# Mutational analysis of a nanobody designed against a Bacillaceae thermonuclease family protein

Target, a thermonuclease family protein from Bacillaceae: MFSLLDVNKFSVKVTDVIDGDTFVGDINIFPFNITLVNQHFRVFGVDTPERNEEGYHEATEFTAHHIEGKELTVKIIEKDAFGRWLTTVMLDENVTLNDLLLREGLAVNWSKGHGKAKKKVEV

Starting nanobody, numbered sequentially: EVQLLESGGGEVQPGGSLRLSCAASGFTISDDRMSWYRQAPGKQREWVSTILRMGFITYAESVKGRFTISRDNAKNTLYLQMSSLRAEDTAVYYCAKYKGLGLGGRFNSDNYYWGQGTLVTVKP

Co-folded model of the target and the binder:
Amino acid sequence: MFSLLDVNKFSVKVTDVIDGDTFVGDINIFPFNITLVNQHFRVFGVDTPERNEEGYHEATEFTAHHIEGKELTVKIIEKDAFGRWLTTVMLDENVTLNDLLLREGLAVNWSKGHGKAKKKVEV
Amino acid sequence: EVQLLESGGGEVQPGGSLRLSCAASGFTISDDRMSWYRQAPGKQREWVSTILRMGFITYAESVKGRFTISRDNAKNTLYLQMSSLRAEDTAVYYCAKYKGLGLGGRFNSDNYYWGQGTLVTVKP
Repeated sequence: MFSLLDVNKFSVKVTDVIDGDTFVGDINIFPFNITLVNQHFRVFGVDTPERNEEGYHEATEFTAHHIEGKELTVKIIEKDAFGRWLTTVMLDENVTLNDLLLREGLAVNWSKGHGKAKKKVEV
Repeated sequence: EVQLLESGGGEVQPGGSLRLSCAASGFTISDDRMSWYRQAPGKQREWVSTILRMGFITYAESVKGRFTISRDNAKNTLYLQMSSLRAEDTAVYYCAKYKGLGLGGRFNSDNYYWGQGTLVTVKP
């Protein structure tokens, strides 16, 4: 019954786009009528430019065009070290934001070993 | 071999219009992410506009509503239609083709092929 009970897929109302791979939204847990508000999301497997890097505006506007203000399905993988939900963002049954960012050259492949994992440093 | 040849620059009065062209060779312009950049004397190179292979278009805030990026696939040419020009638009304008990330995976100017530029001067 995996197609009837997809425990890692959630409806999200996107409220703000931070950059090409990071956004904010509200998760609706439909069977229980519970909404987790102001949740932070990271687009899984891709890395887009930071604010002062080449391509930042293109990636951010592209992501906002596809998701900002919309209610859409995400597939949640895990929470990262920064408290963000690592997600696959579904735009259509065969189309994800993750893949579109890569196809357009707006993002590069990303892995945990390359990511911004950092240790807390006491000074 | 990728080549980008900009043309159409010149002198213009404030409020005037110009159309820049970038003739591309060595690749099909419709298959690639293409951009316009500009550099005023003594300043860093500044992004102006981008058109993606799927046709999505973005502009820098400073040029929105005044500049229009487009391409003619039959001529393999990128365009920048500039209108309502201001003195602050004076710069060398560069056509750029995205080639992907180099070694180190950094988002910087090394990720592009660049034309030689065309000078636009808006008289004070």

All structures and binding outcomes here come from prediction, not measurement.

## Trial 1: L52R

Relative to the starting design, the first parent, L52R weakened the predicted interaction. Binder L52, in CDR2, had packed against target F62 and E104, whereas the variant could not be placed reliably. Although arginine might pair with a glutamate, its long, charged side chain probably suited the surface of F62 poorly.

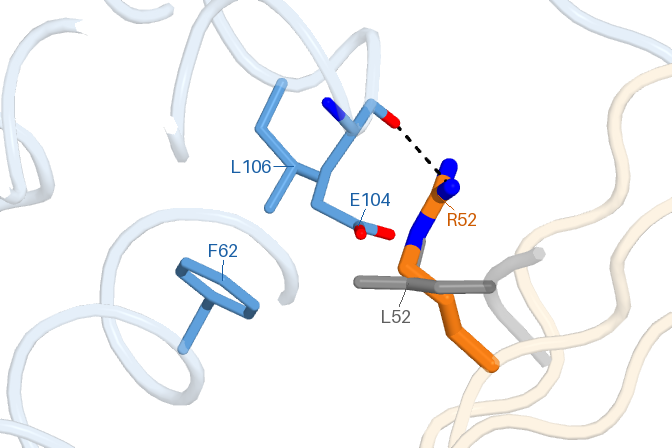
L52R near target F62, E104 and L106, with the old side chain in gray, the new one in orange and target residues in blue. The close-ups each come from a single predicted structure, whose polar contacts are dashed; some don't hold up in repeat predictions, and the text doesn't count them.

## Trial 2: F56N

F56N likely disfavored complex formation. In the parent, this CDR2 ring lay against target E61, F62 and H65, and with asparagine no dependable binding geometry emerged. A small, polar amide presumably could not cover this helical surface as the ring had.

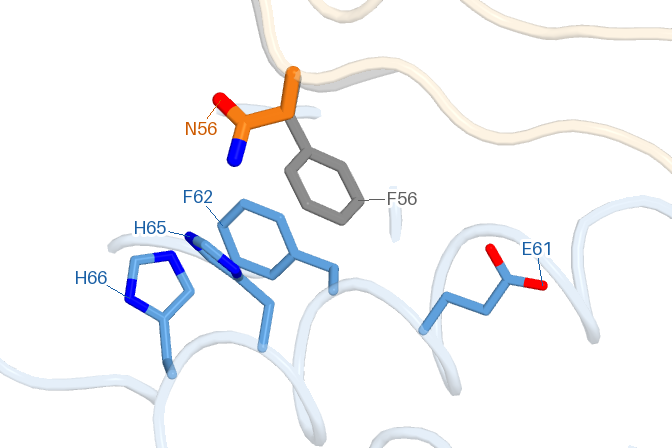
F56N, superimposed on the parent's pose, beside target E61, F62, H65 and H66.

## Trial 3: L101F + Y112F

In the computational screen, L101F + Y112F was predicted to strengthen binding greatly, and the variant became the parent. Both positions lie in CDR3. Binder F101 rested on target V108, as leucine had, while F112 grazed target E54 where tyrosine had made no persistent contact. Binder F107 also gained a main-chain hydrogen bond to the backbone of target E54. The pair may have seated the loop better, but neither mutation was tested alone.

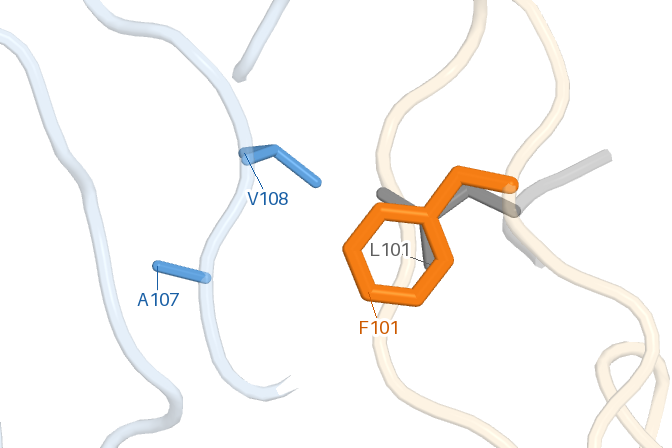
L101F beside target A107 and V108.

## Trial 4: T58S + Y98E

With T58S + Y98E, predicted binding dropped sharply. Binder T58 in CDR2 had contacted target E61, and binder Y98 in CDR3 had lain against target G105 and hydrogen-bonded to its backbone. No reliable complex was obtained. Serine removed a methyl group, and glutamate replaced a ring with a negative charge facing an already acidic site. Either could have contributed.

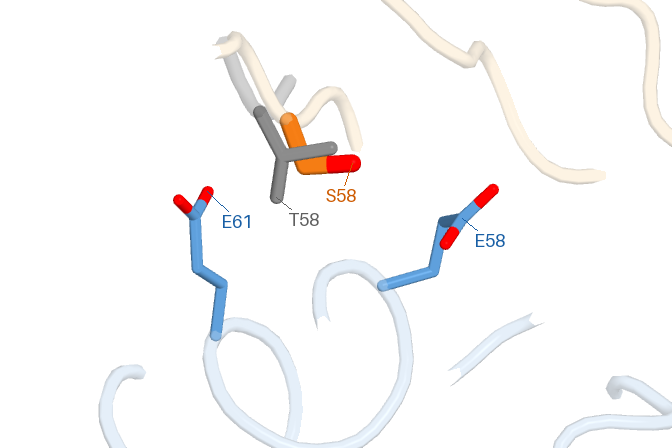
T58S near target E58 and E61.

## Trial 5: F56H + F107L + S109I

Introducing F56H + F107L + S109I was predicted to make the nanobody a much looser partner. In the parent, F56 covered target E61, F62 and H65. In CDR3, F107 sat among target T48, P49, E53 and V108, and S109 brushed target E54. The variant's placement was uncertain. Altering two phenylalanines at once plausibly disturbed packing on both the helix and the loops, although the three effects could not be separated.

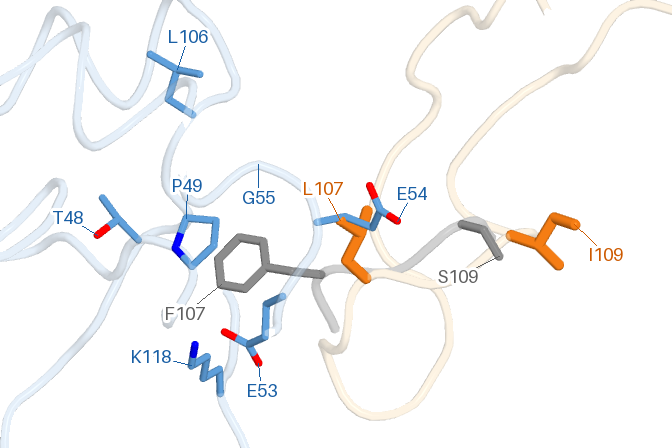
F107L and S109I, overlaid on the parent's pose, with target residues including T48, P49, E53 and E54.

## Trial 6: T50K + T58R

Computed binding by the T50K + T58R variant trailed far behind that of the parent. In CDR2, T50 had packed against and hydrogen-bonded to target E58, while T58 had met target E61. Despite the apparent charge complementarity, the model found no convincing arrangement. The long basic side chains may not have fitted where the compact threonines approached the helix.

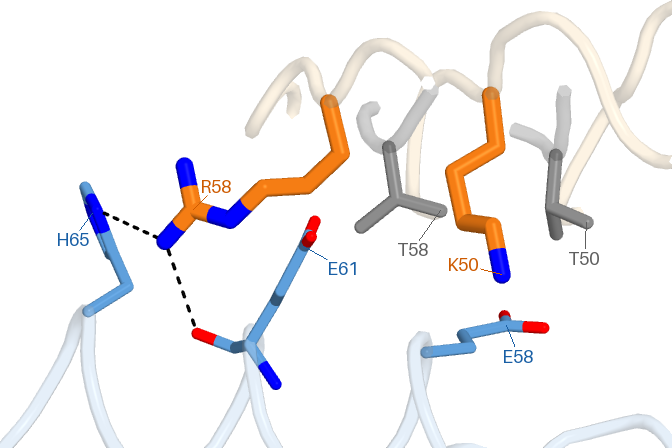
T50K and T58R with target E58, E61 and H65.

## Trial 7: S35H + F107W

Relative to the parent, S35H + F107W made the modelled interaction much weaker. Binder S35 in CDR1 had only skimmed target E58, whereas binder F107 had been surrounded by target loop residues. Both mutations added bulk, so crowding was a possible cause, but without a trustworthy structure it could not be assigned to either site.

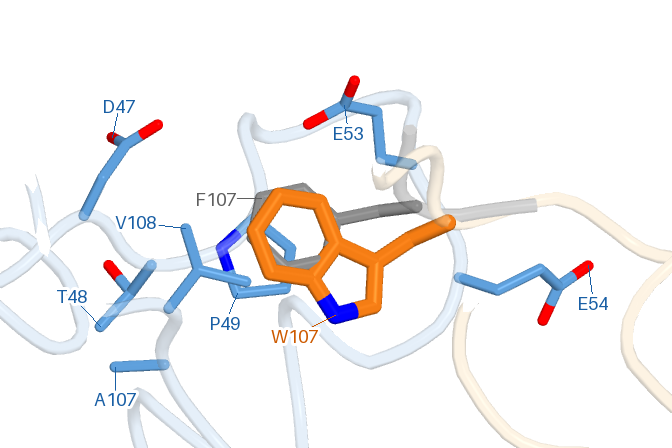
F107W among target residues including D47, T48, P49, E53 and V108.

## Trial 8: F107I

F107I was expected to disfavor complex formation strongly. The parent's phenylalanine spanned target T48, P49, E53 and V108 while its backbone bonded to that of target E54, and the isoleucine variant had no well-defined binding mode. This single mutation suggested that hydrophobicity alone was insufficient here. A β-branched side chain may have fitted badly in a space that suited a flat ring.

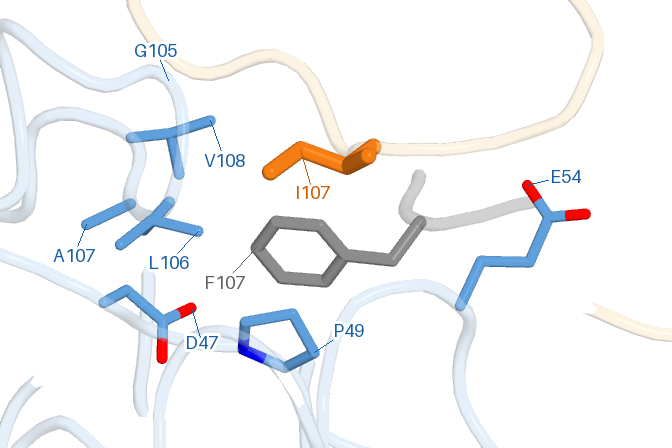
F107I with target residues including D47, P49, E54 and V108.

## Trial 9: T50H

The screen predicted that T50H would weaken binding greatly. Binder T50 had offered target E58 both a hydroxyl group and close packing, and the histidine variant could not be positioned with confidence. Histidine can also form hydrogen bonds, so its size or geometry was the likelier problem, consistent with the earlier variant carrying lysine here.

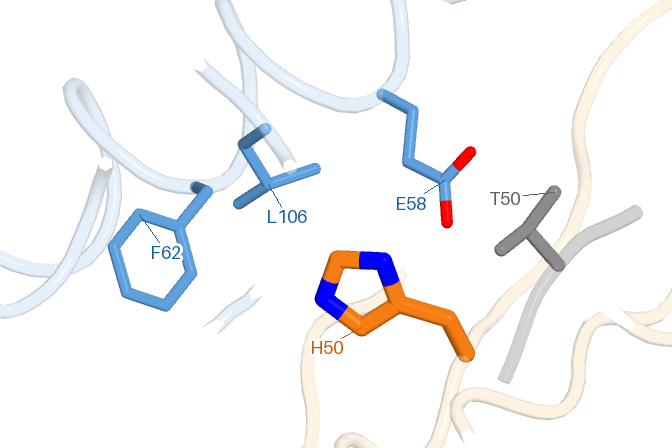
T50H near target E58, F62 and L106.

## Trial 10: Y98Q + F107W

Given Y98Q + F107W, predicted binding fell. Binder Q98 made no lasting contact, giving up the tyrosine's packing and hydrogen bond at target G105. Binder W107 still met target P49 and V108, but lay against E54, L106 and A107 instead of T48 and E53, and lacked the backbone hydrogen bond. Tryptophan could thus be accommodated in the model, and the decline may have arisen at either position.

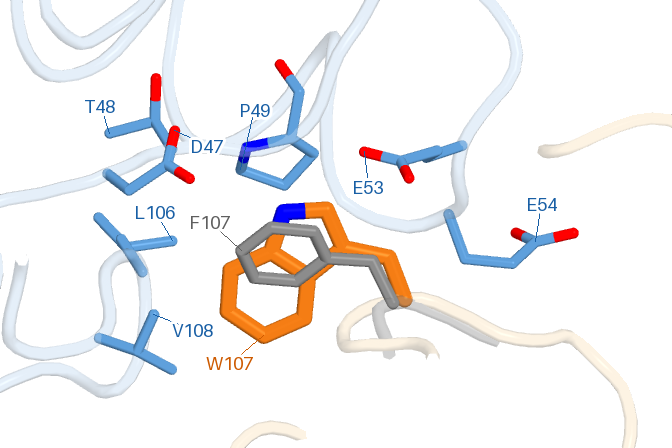
F107W beside target residues including P49, E54, L106 and V108.

## Trial 11: M54S

With M54S, the nanobody was predicted to be a much tighter partner, and this variant became the parent. In CDR2, M54 had leaned on target F62 and E104. Serine instead hydrogen-bonded to E104 through both its backbone and its side chain, suggesting that a small donor suited this carboxylate better than a long nonpolar group. The gain came despite the loss of the salt bridge from binder K64 to target E61 and the hydrogen bond from binder Y98 to target G105.

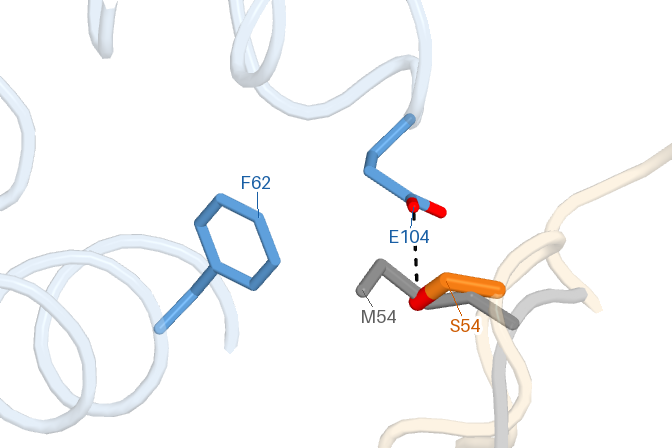
M54S beside target F62 and E104.

## Trial 12: F107G

Modelled binding by the F107G variant fell short of the parent's. Binder F107, whose contacts by now included target D47, gave way to a glycine that only grazed target E53 and E54, and the nanobody shifted. Binder R33 and K64 gained salt bridges to target E54 and E61, respectively, and binder F101 reached target A107, while binder Y37 lost its packing against target E54. The new contacts apparently did not make up for the missing ring and backbone hydrogen bond.

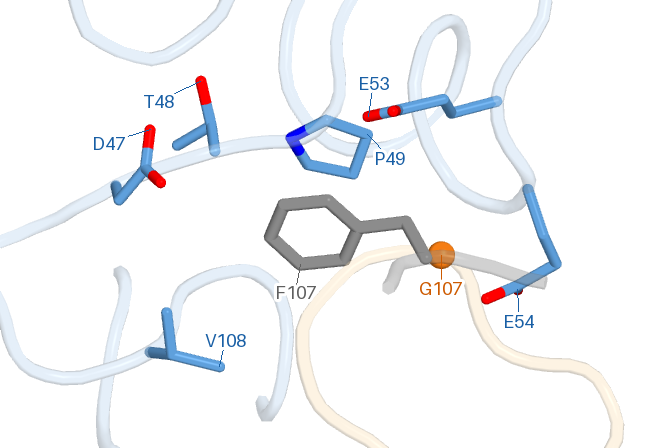
F107G with target D47, T48, P49, E53, E54 and V108.

## Trial 13: S35E + T58D + R106K

Compared with the parent, S35E + T58D + R106K made the predicted interaction far weaker. The nanobody adopted a different pose, in which E35 formed a salt bridge with target R51 in place of serine's light contact with target E58. Binder D58 lost the threonine's packing against target E61, and CDR3 position 106 exchanged a glancing contact with target E122 for one with target E58. Adding two carboxylates opposite an acidic helix may have disfavored the original orientation, though no mutation was isolated.

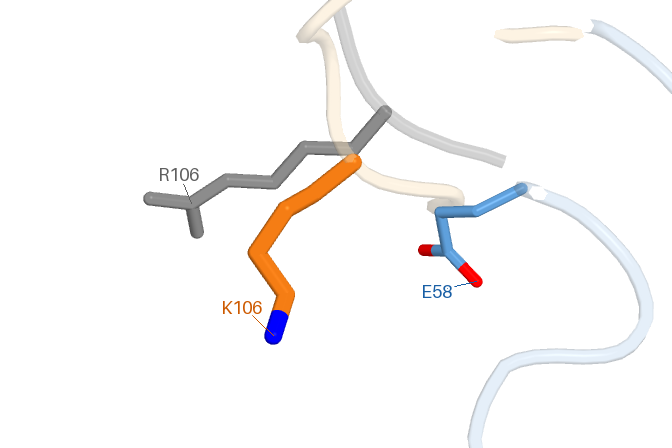
R106K near target E58, with the parent overlaid on the variant's pose.

## Trial 14: L52N + F107Y

L52N + F107Y likely disfavored complex formation to a large degree. Binder L52 had contacted target F62, E104 and L106, and binder F107 had nestled in the target loops around P49 and V108. The variant yielded no credible complex. Both mutations added polar groups at packed positions, where the cost of shedding water may have gone uncompensated.

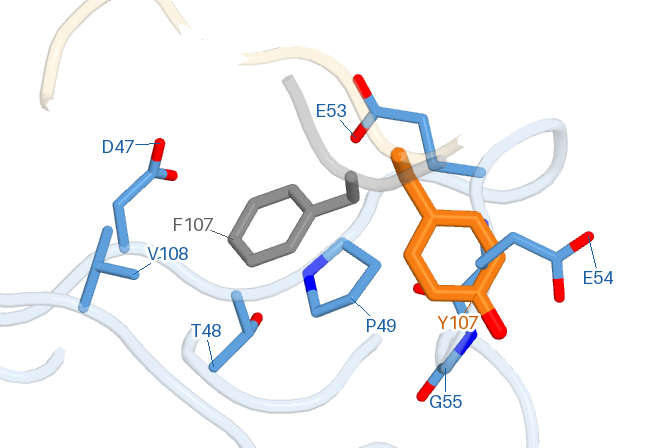
F107Y, superimposed on the parent's pose, with target residues including D47, T48, P49, E53 and V108.

## Trial 15: F56R + F101E + S109Q

In the screen, F56R + F101E + S109Q was predicted to weaken binding substantially. The mutations removed the rings that had lain on target E61, F62 and H65 and on target V108, and lengthened a side chain at the edge of target E54. How the variant would sit remained unresolved. Charges at two nonpolar positions were a plausible cause, and the result agreed with the earlier losses on replacing binder F56, but individual contributions were unknown.

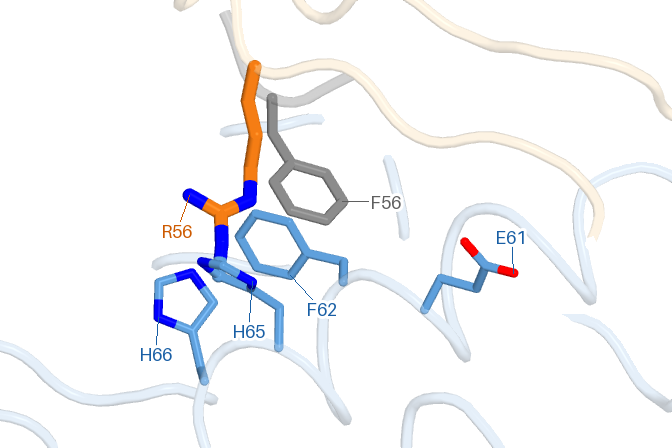
F56R beside target E61, F62, H65 and H66.

## Trial 16: R53P + F101L + F112L

Introducing R53P + F101L + F112L was predicted to give the target a tighter partner, and all three mutations were kept. In CDR2, R53 had lain against target R103 and made a backbone hydrogen bond to target E104, whereas proline simply packed against E104. Binder L101 and L112 preserved the contacts with target V108 and E54, respectively. Target E54 gained a salt bridge with binder R33 and lost its contacts with framework residue Y37. Proline may have stiffened CDR2 or relieved repulsion between the arginines, but its effect could not be separated from those of the leucines.

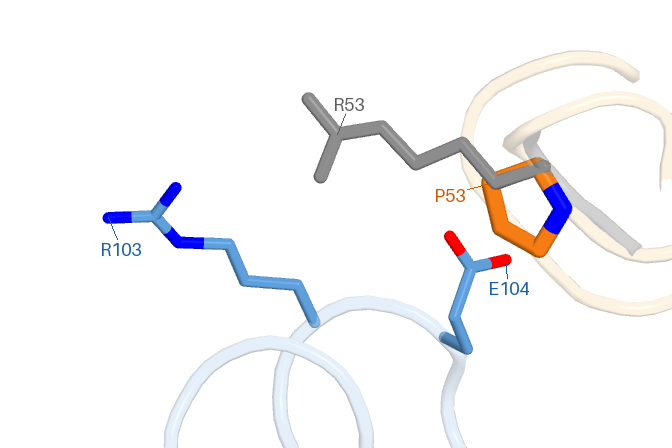
R53P beside target R103 and E104.

## R53P + M54S + Y112L and the preferences of the target

The variant from trial 16 was the best overall, with far stronger predicted binding than the starting design. Because position 101 had returned to leucine, its net mutations were R53P + M54S + Y112L.

Final sequence: EVQLLESGGGEVQPGGSLRLSCAASGFTISDDRMSWYRQAPGKQREWVSTILPSGFITYAESVKGRFTISRDNAKNTLYLQMSSLRAEDTAVYYCAKYKGLGLGGRFNSDNLYWGQGTLVTVKP

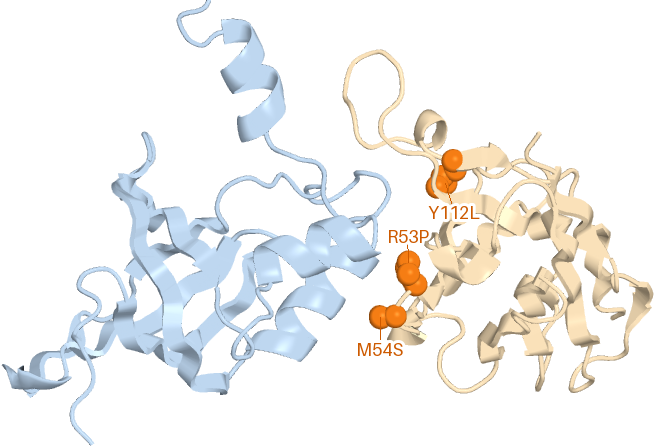
The final complex, with the target in pale blue, the nanobody in pale orange and side chains that differ from the start as orange spheres.

The predictions favored nonpolar packing at this site, despite its many acidic residues. On the helical side, binder F56 covered target E61, F62 and H65, and binder L52 met target F62, E104 and L106. On the loop side, binder F107 lay among target D47, T48, P49, E53 and V108, with a backbone hydrogen bond to E54. Every variant that replaced one of these three binder residues ranked lower. Binder Y98 on target G105 also appeared worth keeping, although it was changed only in combinations. Leucine and phenylalanine each occurred in improved designs at binder positions 101 and 112.

Opposite the helical glutamates, the predictions favored small hydroxyl-bearing side chains: binder T50 and S54 hydrogen-bonding to target E58 and E104, respectively, and binder T58 resting on target E61. M54S was the only gain traced to a single mutation. The final salt bridges lay on a target loop, joining binder R33 to target E54 and binder R106 to target E53.

The predictions argued against polar or charged replacements for binder L52 and F56, bulky residues at position 50, and any tested departure from phenylalanine at 107. Combinations that added acidic residues to the interface, or long basic ones at positions 50 and 58, were also disfavored.